Nanobody design against a gene transfer agent family protein

The starting design is a 113-residue nanobody that sits against a helical face of a gene transfer agent family protein, with CDR3 reaching a neighbouring strand. Every structure and binding effect described here is a computational prediction, not a measurement.

Target sequence: MANRSGKISLPFGDDTHVFKLGYGQLKELQDTVDAGPFVIFDSLLKNTWKIEYIRETIRCGLVGGGMSGIDAIRMVKTYVEDVESYPLRANVLIAAAILNAALMGAPEEDVGKKNKKAGAKVSRRSKTGKSGSHSYTEPEP

Starting design: QVQLVESGGGLVQPGRSLRLSCAASGYSISNYVMAWYRQAPGKQRELVASIFNEKLIDYADSVKGRFTISRDNGKNTVYLQMNSLKPEDTAVYYCNVFGTEYWGQGTQVTVSS

Computed backbone of the complex, before any changes:
């Protein structure tokens, strides 16, 4: 996961885009494809996914990342549905990353186990090793 | 603490091979999409390859057929086998948890005639 807001930034189609599956987007995804988000994610792991799982994960992710519904539909029509120009393989990897951020959260270190991490544990950025500027903004939650 | 450490870079002649490693610690790379990026001087960082598992892998067009990404979840490590290296492959190579702010420090690859 890129940050605490659950947003991630990935190259998709023509540019780098922001994706997020908040509760509303997860519910819309689940309702639209009639499969729970973890079922969808597991199908990617096992290579048993349906094509609408890929399209709708990306579409809902774009909306959750701030894109209008109409623009998100246009994006997936252009860059997901045109499989002759844009083979699905790259988009499956994008969908997997979007779901991973939503379902698994950020990797976390174990901080002692005394209170189930109830506090506002701020992950220290790897200040010694962070070199990328992949962020589209720098939203700190 | 989550850390990614790249190794295996160096100076090589065109046509030769290098194998990069990215050792992860502080979390398991299982079930995460892992990626290699590269950044040449004065250029934007670009995606080179990404891997979810052995059946779901993607490559930039510029490296297809020459580079192979792989992973060993038991060693918590991702690899990039780089064959038929060209001067335009010269860059710092970074390991990344795809879509996140978790990056390694990078390893320099220089391909010089």
């Amino acid at each position: 996961m890129a940050n605490r807001s659950g947003k991630i930034s990935l190259p998709f189609g023509d540019d780098t885009h922001v994706f997020k599956l908040g509760y509303g987007q997860l519910k819309e995804l689940q309702d639209t494809v009639d499969a729970g988000p973890f079922v969808i994610f597991d199908s990617l792991l096992k290579n048993t996914w349906k094509i609408e799982y890929i399209r709708e994960t990306i579409r809902c992710g774009l909306v959750g990342g701030g894109m209008s519904g109409i623009d998100a539909i246009r994006m997936v029509k252009t860059y997901v549905e045109d499989v002759e120009s844009y083979p699905l393989r790259a988009n499956v990897l994008i969908a997997a990353a979007i779901l991973n951020a939503a379902l698994m959260g950020a990797p976390e270190e174990d901080v002692g186990k005394k209170n189930k991490k109830a506090g506002a544990k701020v992950s220290r950025r790897s200040k010694t090793g962070k070199s990328g500027s992949h962020s589209y903004t720098e939203p700190e939650p | 603490q989550v850390q990614l450490v790249e190794s295996g870079g160096g100076l090589v002649q065109p046509g030769r091979s290098l194998r990069l490693s990215c050792a992860a610690s502080g979390y398991s790379i299982s079930n995460y999409v892992m990626a290699w990026y590269r950044q040449a001087p004065g250029k934007q960082r670009e995606l080179v390859a990404s891997i979810f598992n052995e059946k779901l892998i993607d490559y930039a067009d510029s490296v297809k057929g020459r580079f192979t990404i792989s992973r060993d979840n038991g060693k918590n490590t991702v690899y990039l086998q780089m064959n038929s290296l060209k001067p335009e492959d010269t860059a710092v190579y970074y390991c990344n948890v795809f879509g996140t702010e978790y990056w390694g420090q990078g390893t320099q690859v220089t391909v010089s005639s």

Numbering is sequential along each chain rather than by an antibody scheme, and residues are the binder's unless assigned to the target.

In CDR1, V33 rests on target L93, A96 and A97, and the N31 backbone hydrogen-bonds to target N100. In CDR2, F52 covers target F41, L44, L45 and A96, while L56 meets target V92 and L93. In CDR3, F98 lies on target L10 and P11. V2, Y27, Y32 and Y102 gather around target P107. Each variant is built on and compared with the reference, the best design so far.

Variant 1. The changes are V33I, E54P, K55L and E101D. V33 rests on the target helix, E54 and K55 have no steady contact, and E101 grazes target M1 and A2. In silico, affinity falls far below the reference's. No reliable pose emerges. Proline restricts the backbone and may distort CDR2, though any of the changes could contribute.

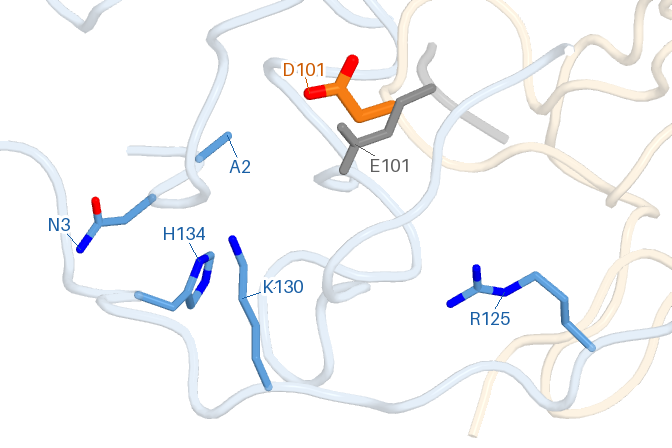
E101D near target A2 and N3, with the old side chain gray, the new one orange and target residues blue. These views use one predicted model apiece and draw its polar contacts as dashes; the description keeps to bonds found in a majority of the models.

Variant 2. V33I and E101D return with K55D and F98W, which replaces the ring on target L10 and P11. The predicted effect on target engagement is about neutral, and the reference stays. I33 keeps valine's contacts, D55 brushes target N47, and D101 has no steady partner. The larger W98 additionally reaches target L93, I94 and A97. However, the pose shifts: Y32 loses target N100, and F52 loses target L44 and A96. Gains and losses may cancel. Since V33I and E101D are tolerated here, E54P or K55L looks the likelier problem in variant 1.

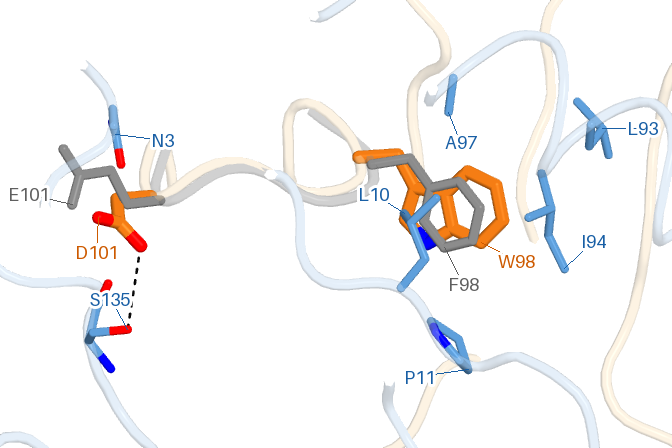
F98W and E101D with target L10, P11, L93, I94 and A97.

Variant 3. This combines N53Y, L56M, I57R and F98A. N53 hydrogen-bonds to the target L45 backbone, I57 skims target R89 and L93, and L56 and F98 cover nonpolar patches. Against the target, the variant is predicted to perform far worse than the reference. It has no dependable pose. Alanine cannot fill the space of a ring, and tyrosine is unlikely to reproduce asparagine's short-range hydrogen bond.

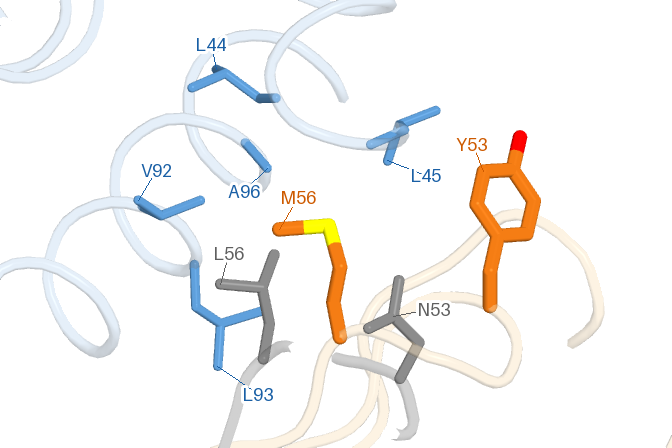
L56M and N53Y with target L44, L45, V92 and L93.

Variant 4. Four aromatics change through Y27W, F52M, F98Y and Y102S. Y27 and Y102 touch target P107, F52 covers the patch around target L45, and F98 meets the strand. Computed affinity stands above the reference's, so this becomes the reference. W27 keeps target P107, M52 keeps only target F41 and L45, and S102 has no steady contact. Y98 adds target L93, I94 and A97. In the shifted pose, V2 gains target E109, L47 gains target P11, and E101 hydrogen-bonds to target S9, while Y32 leaves target N100 and V33 leaves target L93. Bridging strand and helix with Y98 may help, but W98 does so without a net gain, and no change is isolated.

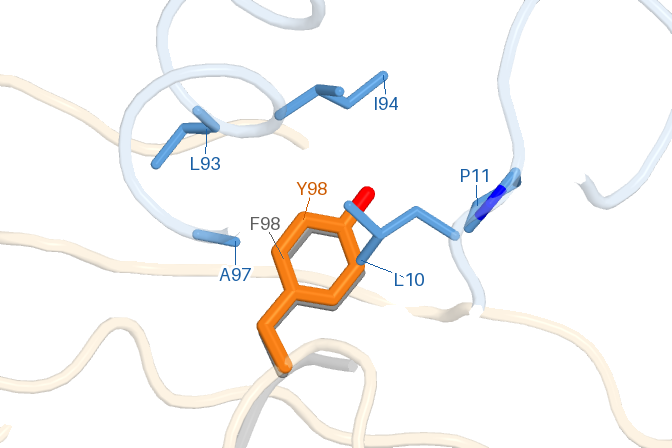
F98Y with target L10, P11, L93, I94 and A97.

Variant 5. CDR2 receives S50I, I51V, I57L and D58E. The first three old residues lightly touch target L93, I57 also skims target R89, and D58 rests on target A90. The modelled affinity appears far lower than the reference's. No pose is trustworthy, and such sparse contacts do not explain the drop. These residues may help hold the loop's shape.

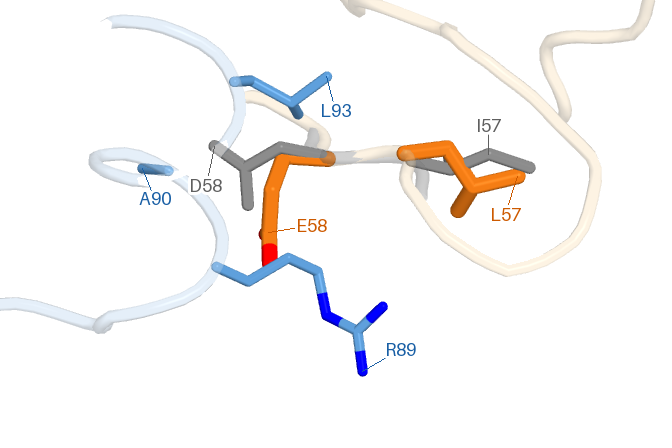
D58E and I57L, overlaid in a shared pose, with target R89, A90 and L93.

Variant 6. Y32D, S50R and I51R introduce charges. Y32 now lies against target M104 and P107, while S50 and I51 sit just by target L93. In silico, affinity declines steeply from the reference. The binder finds no convincing placement. Two long, charged side chains probably fit poorly near a leucine, and aspartate offers little surface for covering a proline.

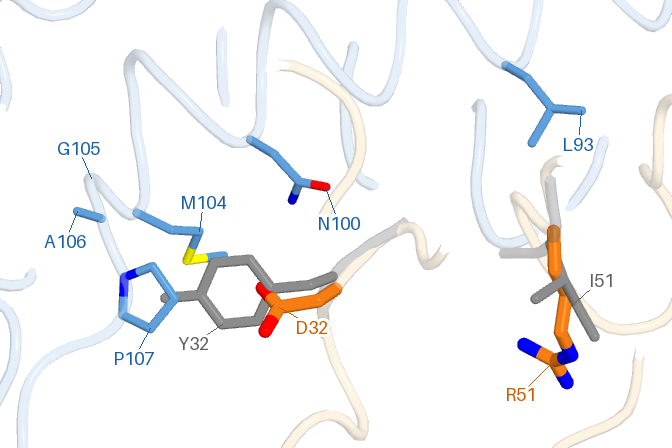
Y32D and I51R, overlaid in a shared pose, with target L93, M104 and P107.

Variant 7. The changes are Y32R, I57W and S102T. Y32 contacts target M104 and P107, I57 grazes target R89 and L93, and S102 has no steady partner. Predicted target engagement improves, and this becomes the reference. R32 still covers target P107 and hydrogen-bonds to the target G105 backbone. W57 lies against target R89 and P139, and T102 hydrogen-bonds to target E108. The pose moves, M52 regains target A96, V2 trades target E109 for V111, and E101 loses its bond to target S9. Arginine's long chain and polar tip suit a proline beside exposed backbone, and tryptophan offers a broad face for packing. All three changes add contacts, so any may contribute.

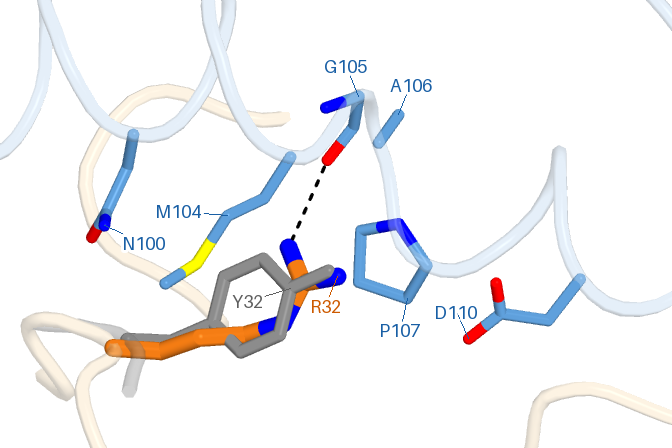
Y32R, overlaid in a shared pose, with target M104, G105 and P107.

Variant 8. This carries L56K, V97L, G99S and E101K. L56 contacts target V92 and L93, and V97 contacts target P107. G99 forms a backbone-to-backbone hydrogen bond with target S9, which E101 only brushes. Against the target, the variant is expected to perform much worse than the reference. Its placement is unresolved. Lysine brings charge to a nonpolar patch, and a side chain at 99 may disturb the backbone pairing.

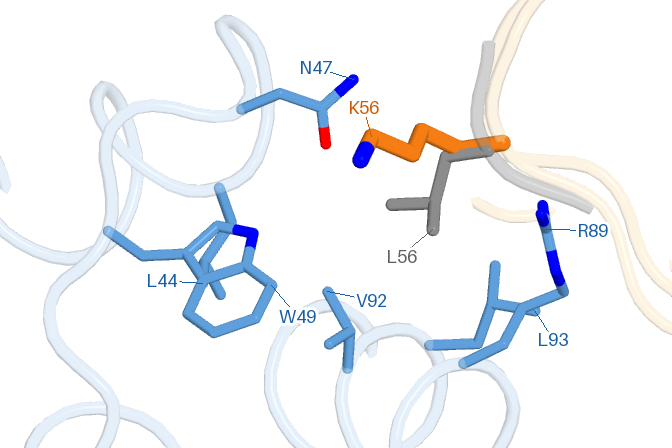
L56K, overlaid in a shared pose, with target L44, V92 and L93.

Variant 9. S50I, I51L and L56N alter three residues around target L93, of which only L56 makes substantial contact. Predicted affinity stands far below the reference's. No credible pose results. Asparagine is a poor partner for target V92 and L93, although S50I, shared with variant 5, is also suspect.

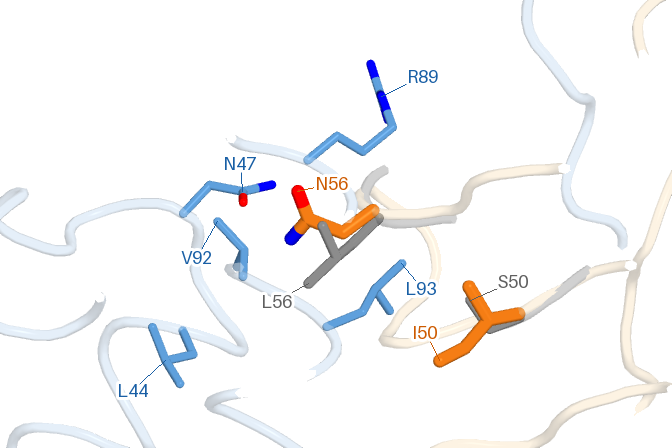
L56N and S50I, overlaid in a shared pose, with target V92 and L93.

Variant 10. The changes are N53H, Y59W and Y98F. N53 bonds to the target L45 backbone, Y59 rests on target P139, and Y98 spans target L10, P11, L93 and A97. Computed affinity seems far lower than the reference's. The pose is uncertain. The starting design accommodates F98, so a lost bond at 53 or extra bulk at 59 is perhaps the likelier cause.

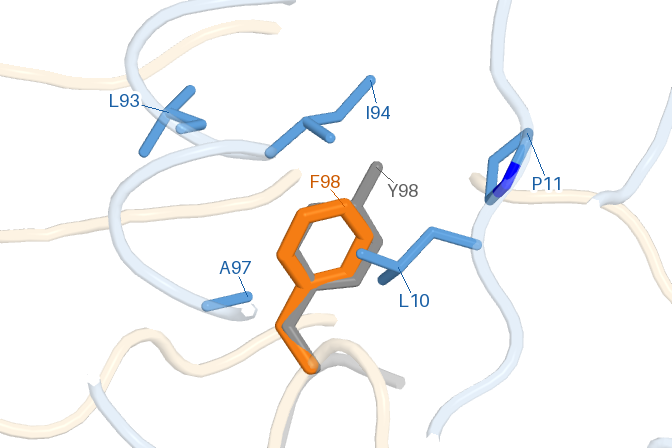
Y98F, overlaid in a shared pose, with target L10, P11, L93 and A97.

Variant 11. W27S, S50D and G99D replace a ring on target P107, a serine near target L93 and the glycine paired with target S9. In silico, affinity drops sharply relative to the reference. No firm pose appears. Serine gives up the ring's packing surface, and either aspartate could bury an unpaired charge.

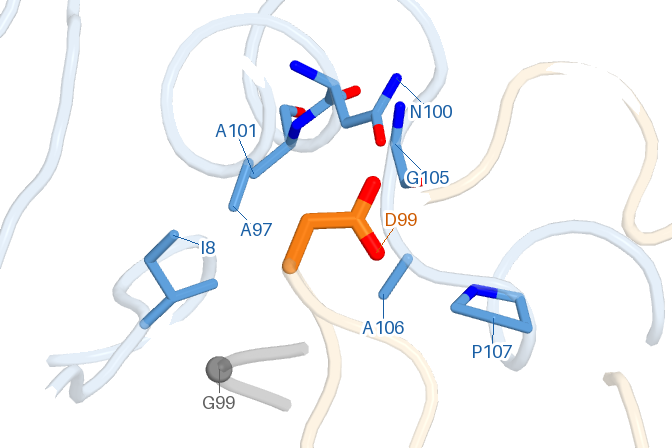
G99D, overlaid in a shared pose, with target I8, A97 and N100.

Variant 12. This combines N31S, V33H and L56W. N31 touches target L45 and bonds through its backbone to target N100. V33 sits on target A96 and A97, and L56 on target V92 and L93. Predicted engagement is greatly reduced from the reference. The binder lacks a reliable placement. Rings at 33 and 56 may be too bulky so close to the helix.

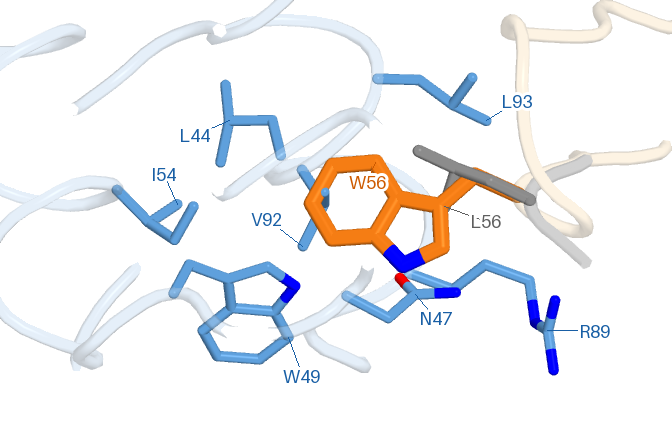
L56W, overlaid in a shared pose, with target L44, V92 and L93.

Variant 13. The changes are S50N, G99M and E101Q. S50 grazes target L93, while G99 bonds to target S9 and E101 brushes it. Against the target, modelled performance is far worse than the reference's. No pose can be trusted. As with serine and aspartate, methionine at 99 may crowd the strand pairing, though S50N could also be responsible.

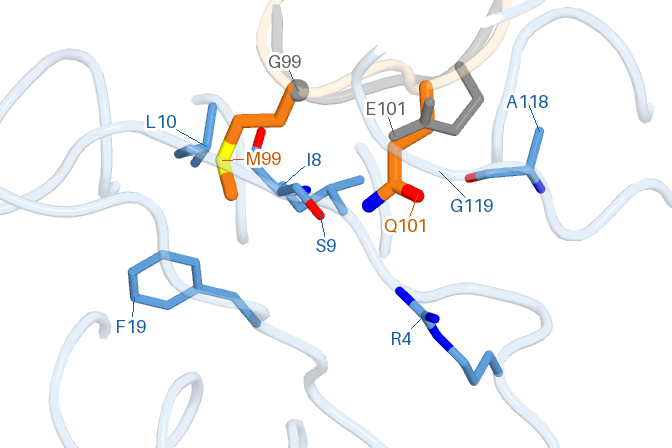
G99M and E101Q, overlaid in a shared pose, with target I8, S9 and L10.

Variant 14. N53H and Y59W, at the target L45 and P139 contacts, return with R32I and Y98H. R32 engages target G105 and P107, and Y98 bridges strand and helix. Expected affinity stands far below the reference's. There is no dependable pose. Isoleucine cannot make arginine's side-chain hydrogen bond, and histidine is smaller and more polar than tyrosine. The pair shared with variant 10 may also be enough on its own.

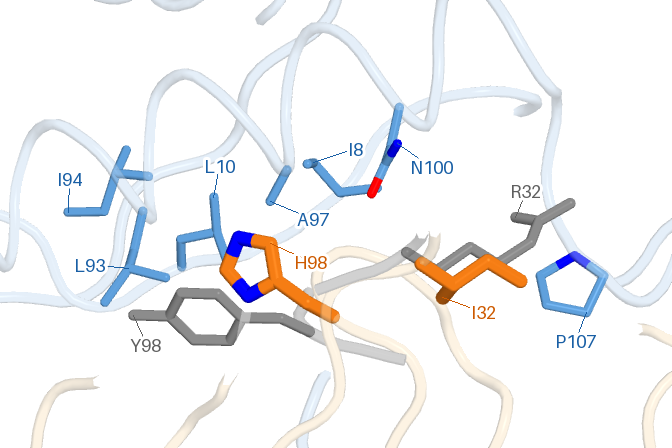
Y98H and R32I, overlaid in a shared pose, with target L10, L93, A97 and P107.

Variant 15. This carries N31D, L56M and E101Y. N31 contacts target L45 and N100, L56 covers target V92 and L93, and E101 skims target S9. Predicted affinity appears about the same as that of the reference, which stays. D31 preserves both contacts, plausibly because it is similar in size and the hydrogen bond uses the backbone. M56 keeps leucine's partners and adds target R89. Y101 hydrogen-bonds to target S9 and lies against it and target E140. The pose shifts and M52 loses target F41 and A96, possibly offsetting these gains.

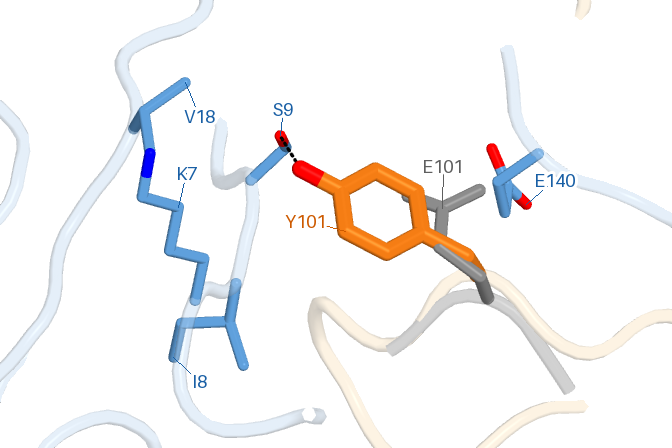
E101Y, overlaid in a shared pose, with target I8, S9 and E140.

Variant 16. The changes are R32M, V33T and I51H. R32 engages target G105 and P107, V33 covers target A96 and A97, and I51 grazes target L93. In silico, affinity declines greatly from the reference. M32 keeps target P107 but loses the hydrogen bond, T33 only brushes target L93, and H51 has no steady contact. In the shifted pose, V2 loses target E108 and V111, and M52 loses target F41. Methionine lacks a hydrogen-bond donor in its side chain, and threonine's hydroxyl probably suits the alanine patch poorly.

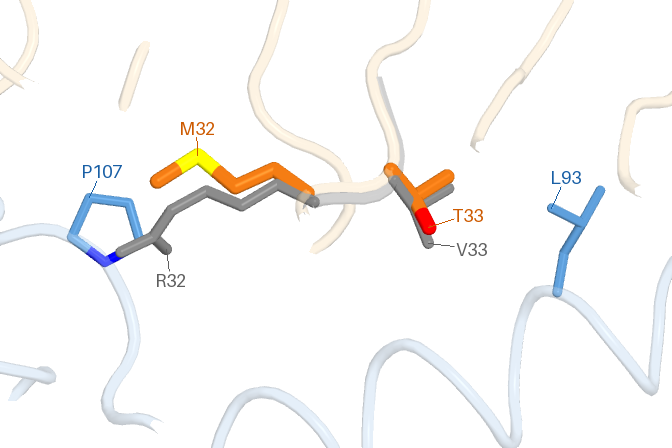
R32M and V33T, overlaid in a shared pose, with target L93 and P107.

The best design is variant 7, which carries Y27W, Y32R, F52M, I57W, F98Y and Y102T relative to the start. It is predicted to bind far better than the starting design, with moderate confidence in the modelled interface.

Final design: QVQLVESGGGLVQPGRSLRLSCAASGWSISNRVMAWYRQAPGKQRELVASIMNEKLWDYADSVKGRFTISRDNGKNTVYLQMNSLKPEDTAVYYCNVYGTETWGQGTQVTVSS

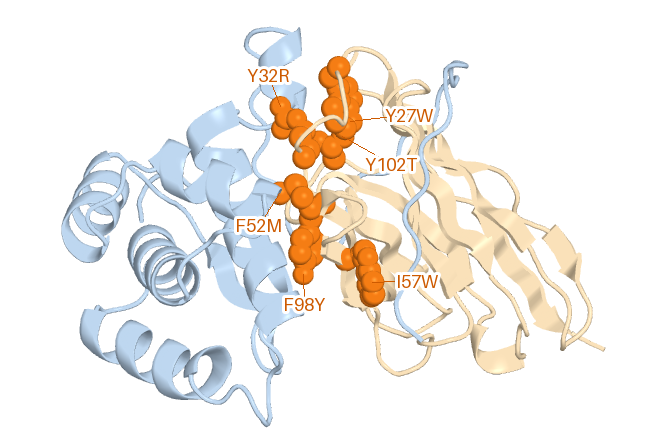
The final complex, with the target pale blue, the binder pale orange and side chains that differ from the start as orange spheres.

The predictions favor nonpolar cover of the target's helical face: valine or isoleucine at 33 over target A96 and A97, methionine or phenylalanine at 52 on target F41 and L45, and leucine or methionine at 56 on target V92 and L93. They also favor a large aromatic at 98 spanning strand and helix, W57 against target R89 and P139, and W27 and R32 around target P107. Hydrogen bonds tie the N31 backbone, R32, N53, the G99 backbone and T102 to target N100, G105, L45, S9 and E108, respectively.

The predictions argue against replacing S50, I51, N53 or G99, enlarging Y59, shrinking the ring at 98, or putting polar or bulky side chains at 33 or 56. Because changes always come in groups, these preferences are inferences from combinations.